Reading a minibinder's interface with Tdi1

The target is a T6SS immunity protein Tdi1 C-terminal domain-containing protein, or possibly one domain of it: MQEPELDFQHVLEQWSPLISGPVKPIGMSAFGDIYFLRPDGTVHVLDVLEGAVRHVAESETAFGAYMNSQEWLDANLMPEVVWQLHRRGLVRSPGQVFGFAPHPAFVGKIAPETAMVLDAVVWHSICSQLVGPNANSQA

The starting design is a 78-residue helical minibinder: MEELKRFLRVLVRIYFKSKNKKPTLFTLLQILVFFLLRDKNEEEREEFKKKVIEILEEAGGDEEKAVEGIFELVKEYA

The predicted pose of the binder on its target:
């Protein structure tokens, strides 16, 4: 899967130094979570709302199998929330994601009524400053 | 209201550090209008956006000055 309209290098730089070493982005969820390969072939995700990197799969092939599992999709991609947002008429263009105002970290939960369509680069910038590795670097 | 100031501080910092100012500004104004001015008409929303732009320009990169100015502006629309 490819995201030709999004500059993943710029997006990932906003999370520095959370992701070390060379990585290959392989996809982005409706909410901006970025899945990527490490040089050892493992798949990880940048969880944009949590500001954390998690191991997802031992290989891209294993990740492909997870993407064919409804159980995995339900647990990881929030399709029920996507459905609610589509019912409200929210539609993303390339380079956009569903974001939340206020951010779920302030509310303590994901509240679908606070969702809006936002530029992915800007949303990642907001999230990295609210929950990323530099969140406690307030002036 | 302390949470609102923290949120404003994040938005202001993003704007002043942005390499691509105009698209970033547009997105941040959309967020502010969506979050704070849901019950206002289009004319009021545009006026608010213009005042935010003026505050950011007058602050000249001073994040706390910008945050305080926007915070005071938001109180006028409450």

The site of interest on the target includes helical residues F106, E113, T114, V122, S125, I126, Q129 and L130, a strand from A115 to D119, and loop residues A101 and P102. The structures and outcomes described here come from a model and have not been verified by measurement.

Each variant is made from the working design, the best so far, and compared with it. Changes are always to the binder. The starting design is the first working design, and the model cannot place it reliably on the target.

Does the binder gain or lose affinity with R to H at position 38? Prediction: neither. This loop position trades a long, positive side chain for a shorter, mostly neutral ring. The binder's placement is uncertain with either, so there are no contacts to interpret, and the change is dropped.

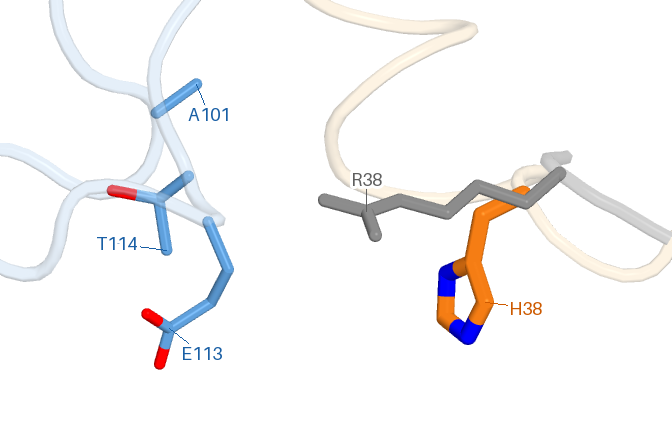
R to H at position 38 beside target A101, E113 and T114, with the old side chain gray, the new one orange and the target's residues blue. Here and below, any dashes link polar atoms that lie close in one sampled model; the text follows the consensus of the predictions, so the two can differ.

Is binding increased, decreased or unchanged by I to S at position 14 together with T to S at position 27? Prediction: about unchanged. Both side chains become smaller. In the first helix, S14 hydrogen bonds to the target's S125 and Q129, and in the second, S27 rests against the target's V122. These contacts bring no overall benefit, and neither change is kept.

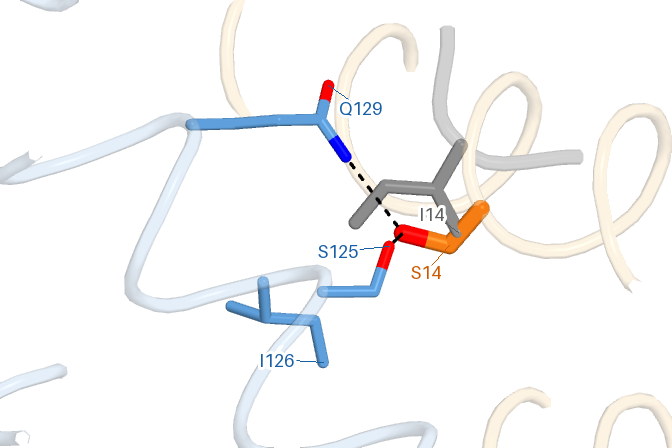
I to S at position 14, with target S125, I126 and Q129.

What follows for target engagement from L to N at position 11 with F to N at position 35? Prediction: probably weaker engagement. Each of the first two helices gives up a hydrophobic side chain for a small polar amide. With no dependable pose before or after, contacts cannot explain the loss or say which change causes it. Both are discarded.

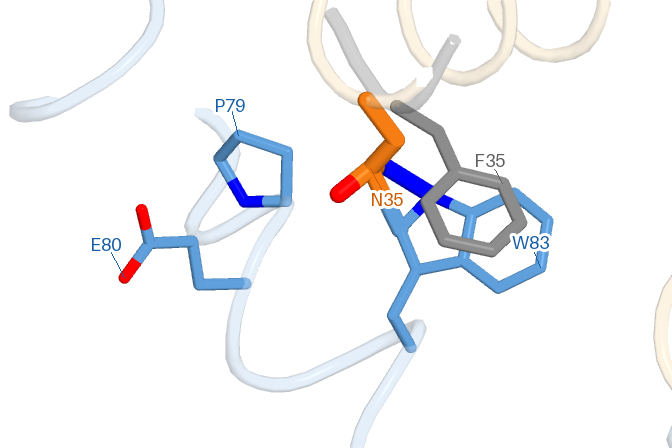
F to N at position 35, the old binder laid onto the new pose, with target P79, E80 and W83.

Would I to V at position 14 with K to R at position 19 raise or lower binding? Prediction: raise it greatly, most likely. The binder now takes up a defined position. V14 packs against the target's S125 and I126, while R19, in a loop, meets the target's H10. Valine keeps isoleucine's branched, nonpolar character with one carbon fewer, which may let the helices sit closer, though this variant alone cannot divide the credit. Both changes enter the working design.

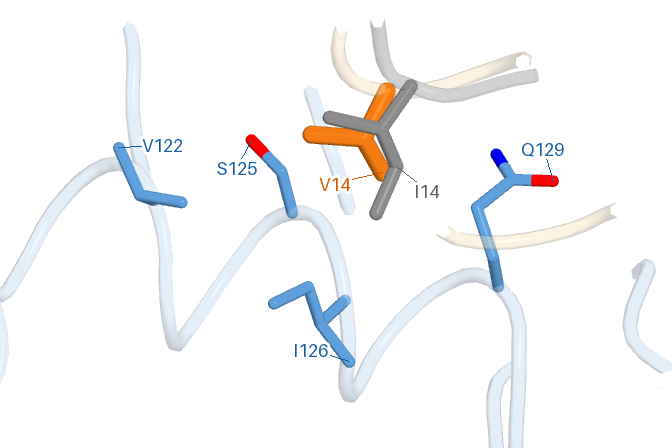
I to V at position 14, with target V122, S125, I126 and Q129.

Does V to L at position 14 make a stronger binder? Prediction: no, a far weaker one. Where valine fits against the target's S125 and I126, leucine leaves the binder without a reliable pose. Leucine and the original isoleucine are each a carbon larger than valine, so the likely limit is space. V14 stays.

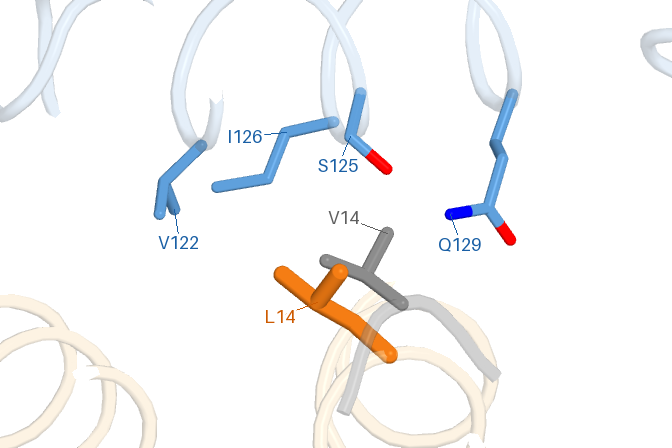
V to L at position 14, with target V122, S125, I126 and Q129.

Would I to Q at position 31 be a step backward? Prediction: yes, binding worsens sharply. I31, in the second helix, lies against M116 and L118 on the target's strand. Glutamine instead touches the target's A101 and hydrogen bonds to the backbone of its F100 and H103. Elsewhere, binder P23 and Q30 gain contact with target D119 and M116, respectively, while binder F35 loses target A101. The new bonds apparently cannot repay the loss of hydrophobic packing, and I31 is retained.

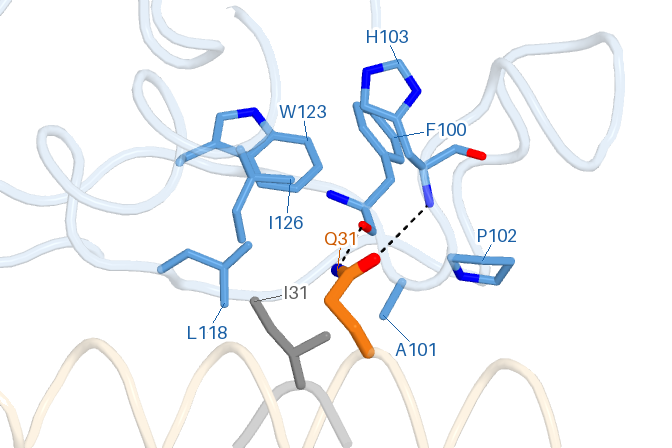
I to Q at position 31, with target residues including F100, A101, H103 and L118.

Is affinity gained or lost with P to T at position 23? Prediction: it is gained. At the start of the second helix, proline only grazes the target's V122, whereas threonine settles against the target's D119. A small polar residue plausibly suits this acidic neighbor, and removing proline also frees the backbone. T23 joins the working design.

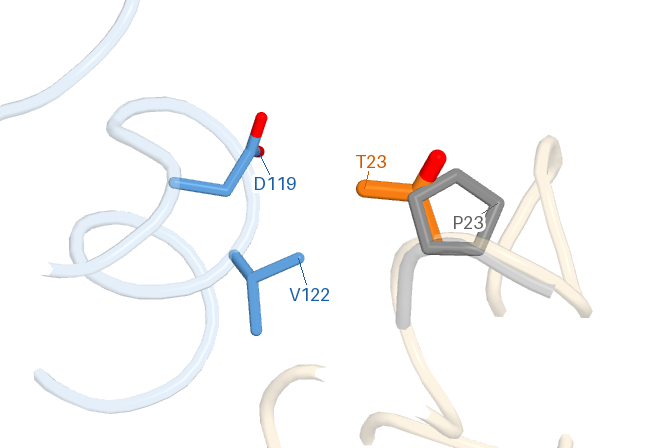
P to T at position 23, with target D119 and V122.

Does R to K at position 19 leave binding increased, decreased or unchanged? Prediction: essentially unchanged. Both long, positive side chains lie against the target's H10. Since restoring the original lysine costs little, the large gain from the earlier pair of changes probably belongs to V14. The working design keeps R19.

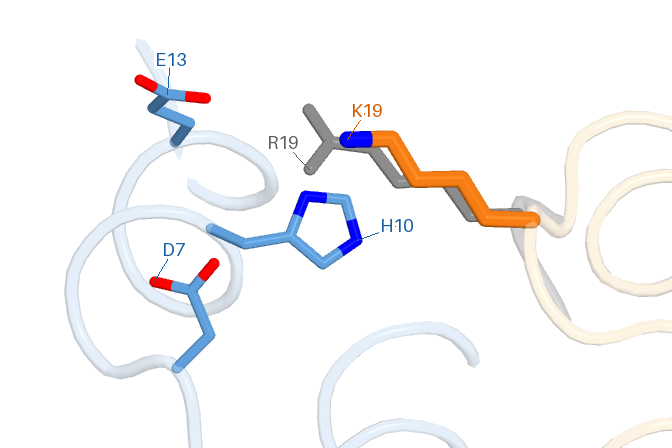
R to K at position 19, with target D7, H10 and E13.

What does T to I at position 27 mean for target engagement? Prediction: probably much weaker engagement. T27 nestles against the target's L118 and V122. Isoleucine keeps V122 but touches D119 in place of L118, and two neighboring contacts vanish: binder T23 with target D119, and binder T24 with target V122. The bulkier side chain seems to push this end of the helix out of place, even though its nonpolar chemistry looks suitable. T27 remains.

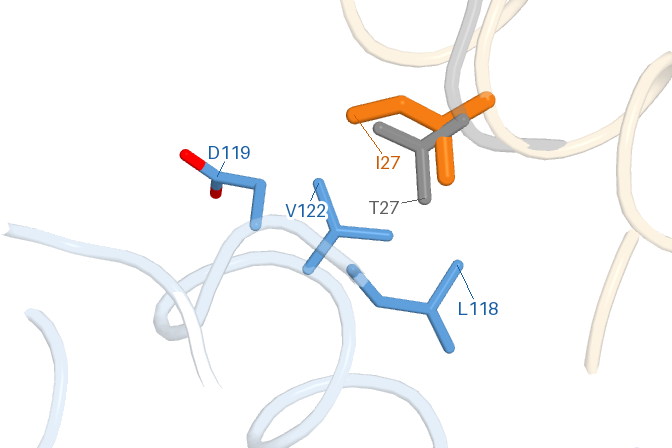
T to I at position 27, with target L118, D119 and V122.

Should Q to R at position 30 raise or lower binding? Prediction: neither, most likely. Q30, in the second helix, only brushes the target's strand from M116 to L118. Arginine packs against M116 and hydrogen bonds to the backbone of V117. The closer contact yields no clear advantage, perhaps because ordering a long, flexible side chain has a cost. The change is set aside.

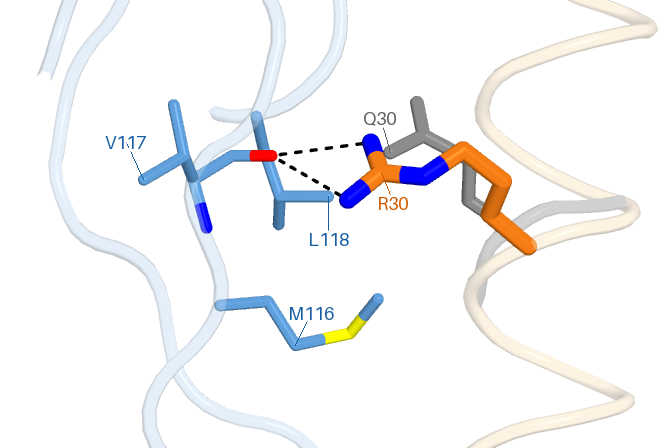
Q to R at position 30, with target M116, V117 and L118.

Is the variant with R to N at position 19 a stronger binder? Prediction: no, about equivalent. The short, neutral asparagine scarcely reaches the target's H10, which arginine rests on. Neither that contact nor a positive charge appears to matter much at this loop position. R19 is left in place.

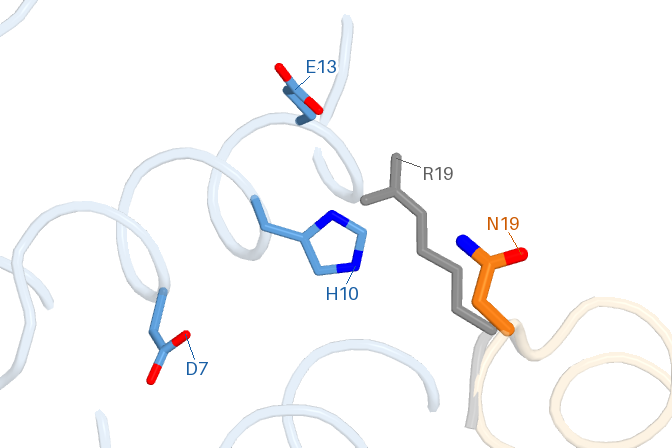
R to N at position 19, with target D7, H10 and E13.

Does L to R at position 28 set the binder back? Prediction: yes, binding becomes far worse. L28, in the second helix, makes only glancing contact with the target's V122 and I126, yet with arginine the model can no longer place the binder with confidence. A long, charged side chain may be hard to accommodate beside this nonpolar surface. The change is rejected.

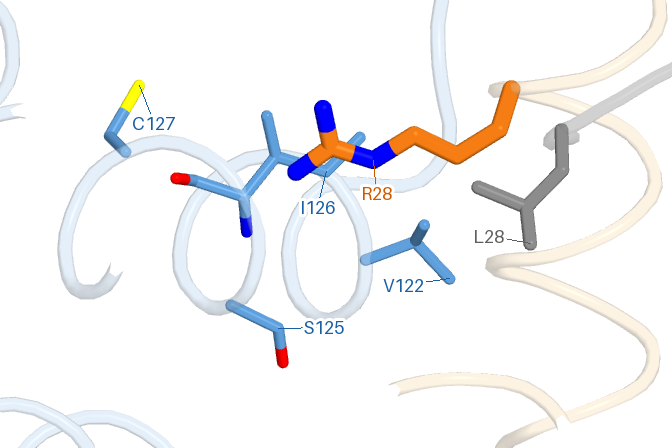
L to R at position 28, the variant laid onto the earlier design's pose, with target V122, S125, I126 and C127.

Does the variant with F to E at position 35 gain or lose affinity? Prediction: it gains affinity. Near the end of the second helix, both side chains pack against the target's loop at A101 and P102, so the contacts do not explain the improvement. One possibility is that this spot is partly exposed to water, which would suit glutamate better than an aromatic ring. E35 is carried into the working design.

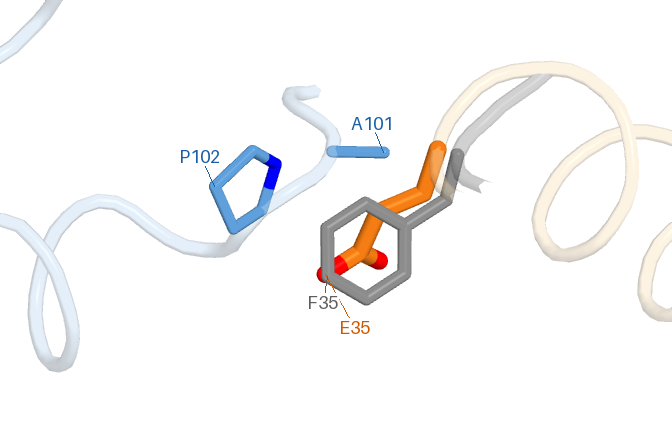
F to E at position 35, with target A101 and P102.

Is binding increased, decreased or unchanged by I to A at position 53 with E to Q at position 54? Prediction: roughly unchanged. Both positions are in the third helix and make no lasting contact with the target before or after. Binder E3 picks up a contact with the target's F106, without evident benefit. Neither change is adopted.

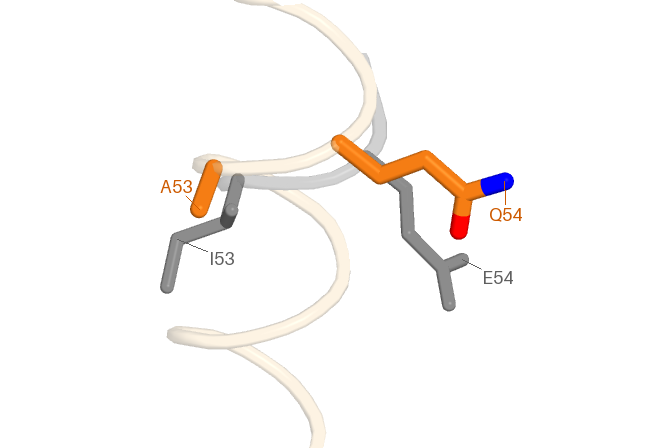
I to A at position 53 and E to Q at position 54, with no target residue close enough to be drawn.

How does target engagement respond to F to Y at position 7 with V to K at position 14? Prediction: it probably becomes much weaker. In the working design, F7 packs against the target's F106 and L130, and V14 against its S125 and I126. The variant has no trustworthy pose. A long, charged lysine fits poorly with the apparent shortage of room at position 14, but tyrosine's added hydroxyl could also disturb a hydrophobic contact. The two effects cannot be separated, and both changes are dropped.

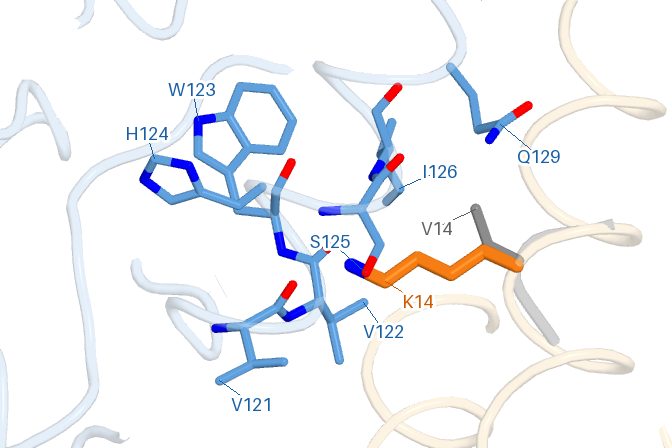
V to K at position 14, the variant laid onto the earlier design's pose, with target residues including V122, S125, I126 and Q129.

Would L to T at position 28 be expected to raise or lower binding? Prediction: it would likely do neither. Threonine gives up leucine's light touch on the target's V122 and I126 at little cost. This suggests that arginine's trouble here comes from the bulk or charge it adds, more than from the removal of leucine. The working design keeps L28.

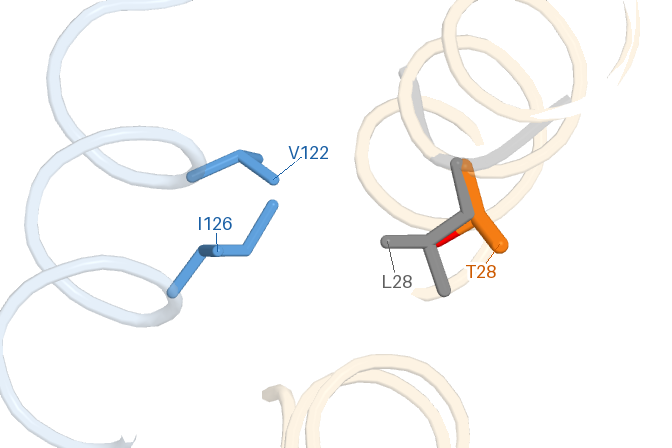
L to T at position 28, with target V122 and I126.

Does R to K at position 45 give a stronger binder? Prediction: no, an equivalent one. The change preserves a positive charge in the third helix, and neither side chain keeps up any contact with the target. R45 stays.

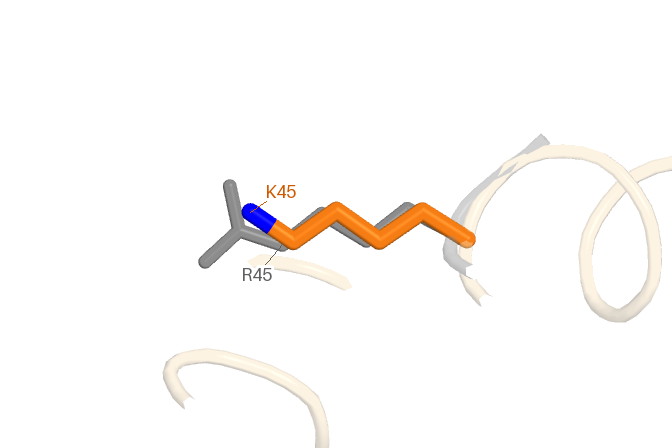
R to K at position 45, with no target residue close enough to be drawn.

Would Q to M at position 30 be a step backward? Prediction: yes, binding worsens. In the current working design, Q30 hydrogen bonds to the backbone of the target's V117. Methionine packs against the target's M116, but its side chain cannot make that bond. Arginine makes the bond and is tolerated, so the exposed edge of the strand seems to favor a polar partner. Q30 is kept.

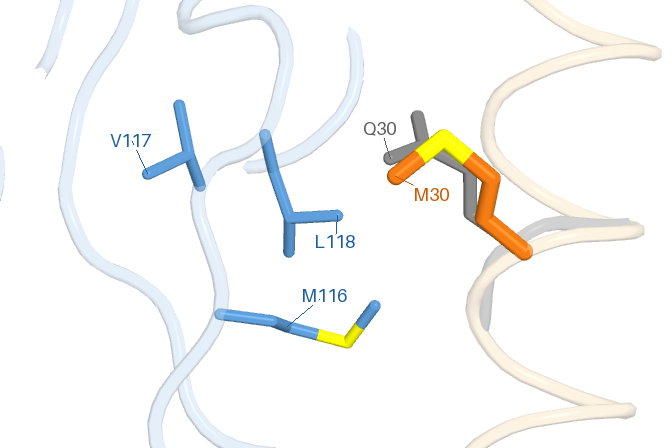
Q to M at position 30, with target M116, V117 and L118.

The best design overall carries I to V at position 14, K to R at position 19, P to T at position 23 and F to E at position 35. It is predicted to bind far better than the starting design, and its modelled interface is confident. Its sequence is: MEELKRFLRVLVRVYFKSRNKKTTLFTLLQILVFELLRDKNEEEREEFKKKVIEILEEAGGDEEKAVEGIFELVKEYA

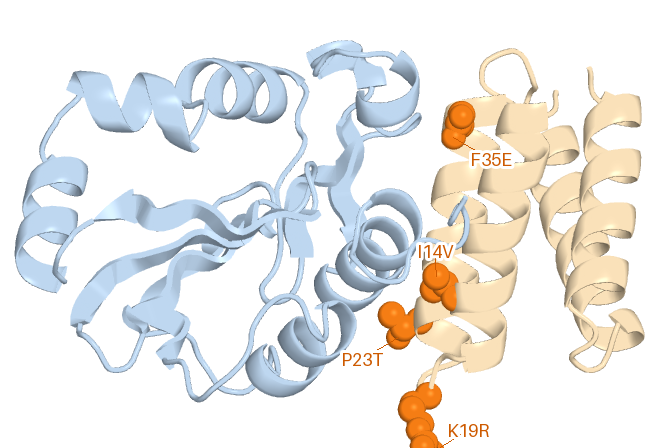
The whole final complex, with the target pale blue, the binder pale orange and the side chains that differ from the start shown as orange spheres.

For this target, the predictions favor two binder helices with closely fitted side chains. The first presents nonpolar residues: F7 meets target F106 and L130, V10 meets I126, Q129 and L130, L11 meets I126, and V14 meets S125 and I126. Position 14 appears to need valine's compact shape, and even leucine is disfavored.

The second helix begins with small side chains: T23 against target D119, T24 against V122, and T27 against L118 and V122. It continues with a polar Q30 bonded to the target's V117 backbone, a hydrophobic I31 on M116 and L118, and F34 on A101, T114 and M116. Beside the target's A101 and P102, glutamate is favored over phenylalanine at position 35. Binder residues V10, T24 and F34 are never varied, and F7 and L11 only in pairs, so their roles rest mainly on modelled contacts.

The predictions argue against extra bulk at binder positions 14 and 27, arginine at 28, a side chain that cannot bond to the strand at 30, and a polar replacement at 31. Position 19 and the tested positions in the third helix appear tolerant, and offer little expected gain.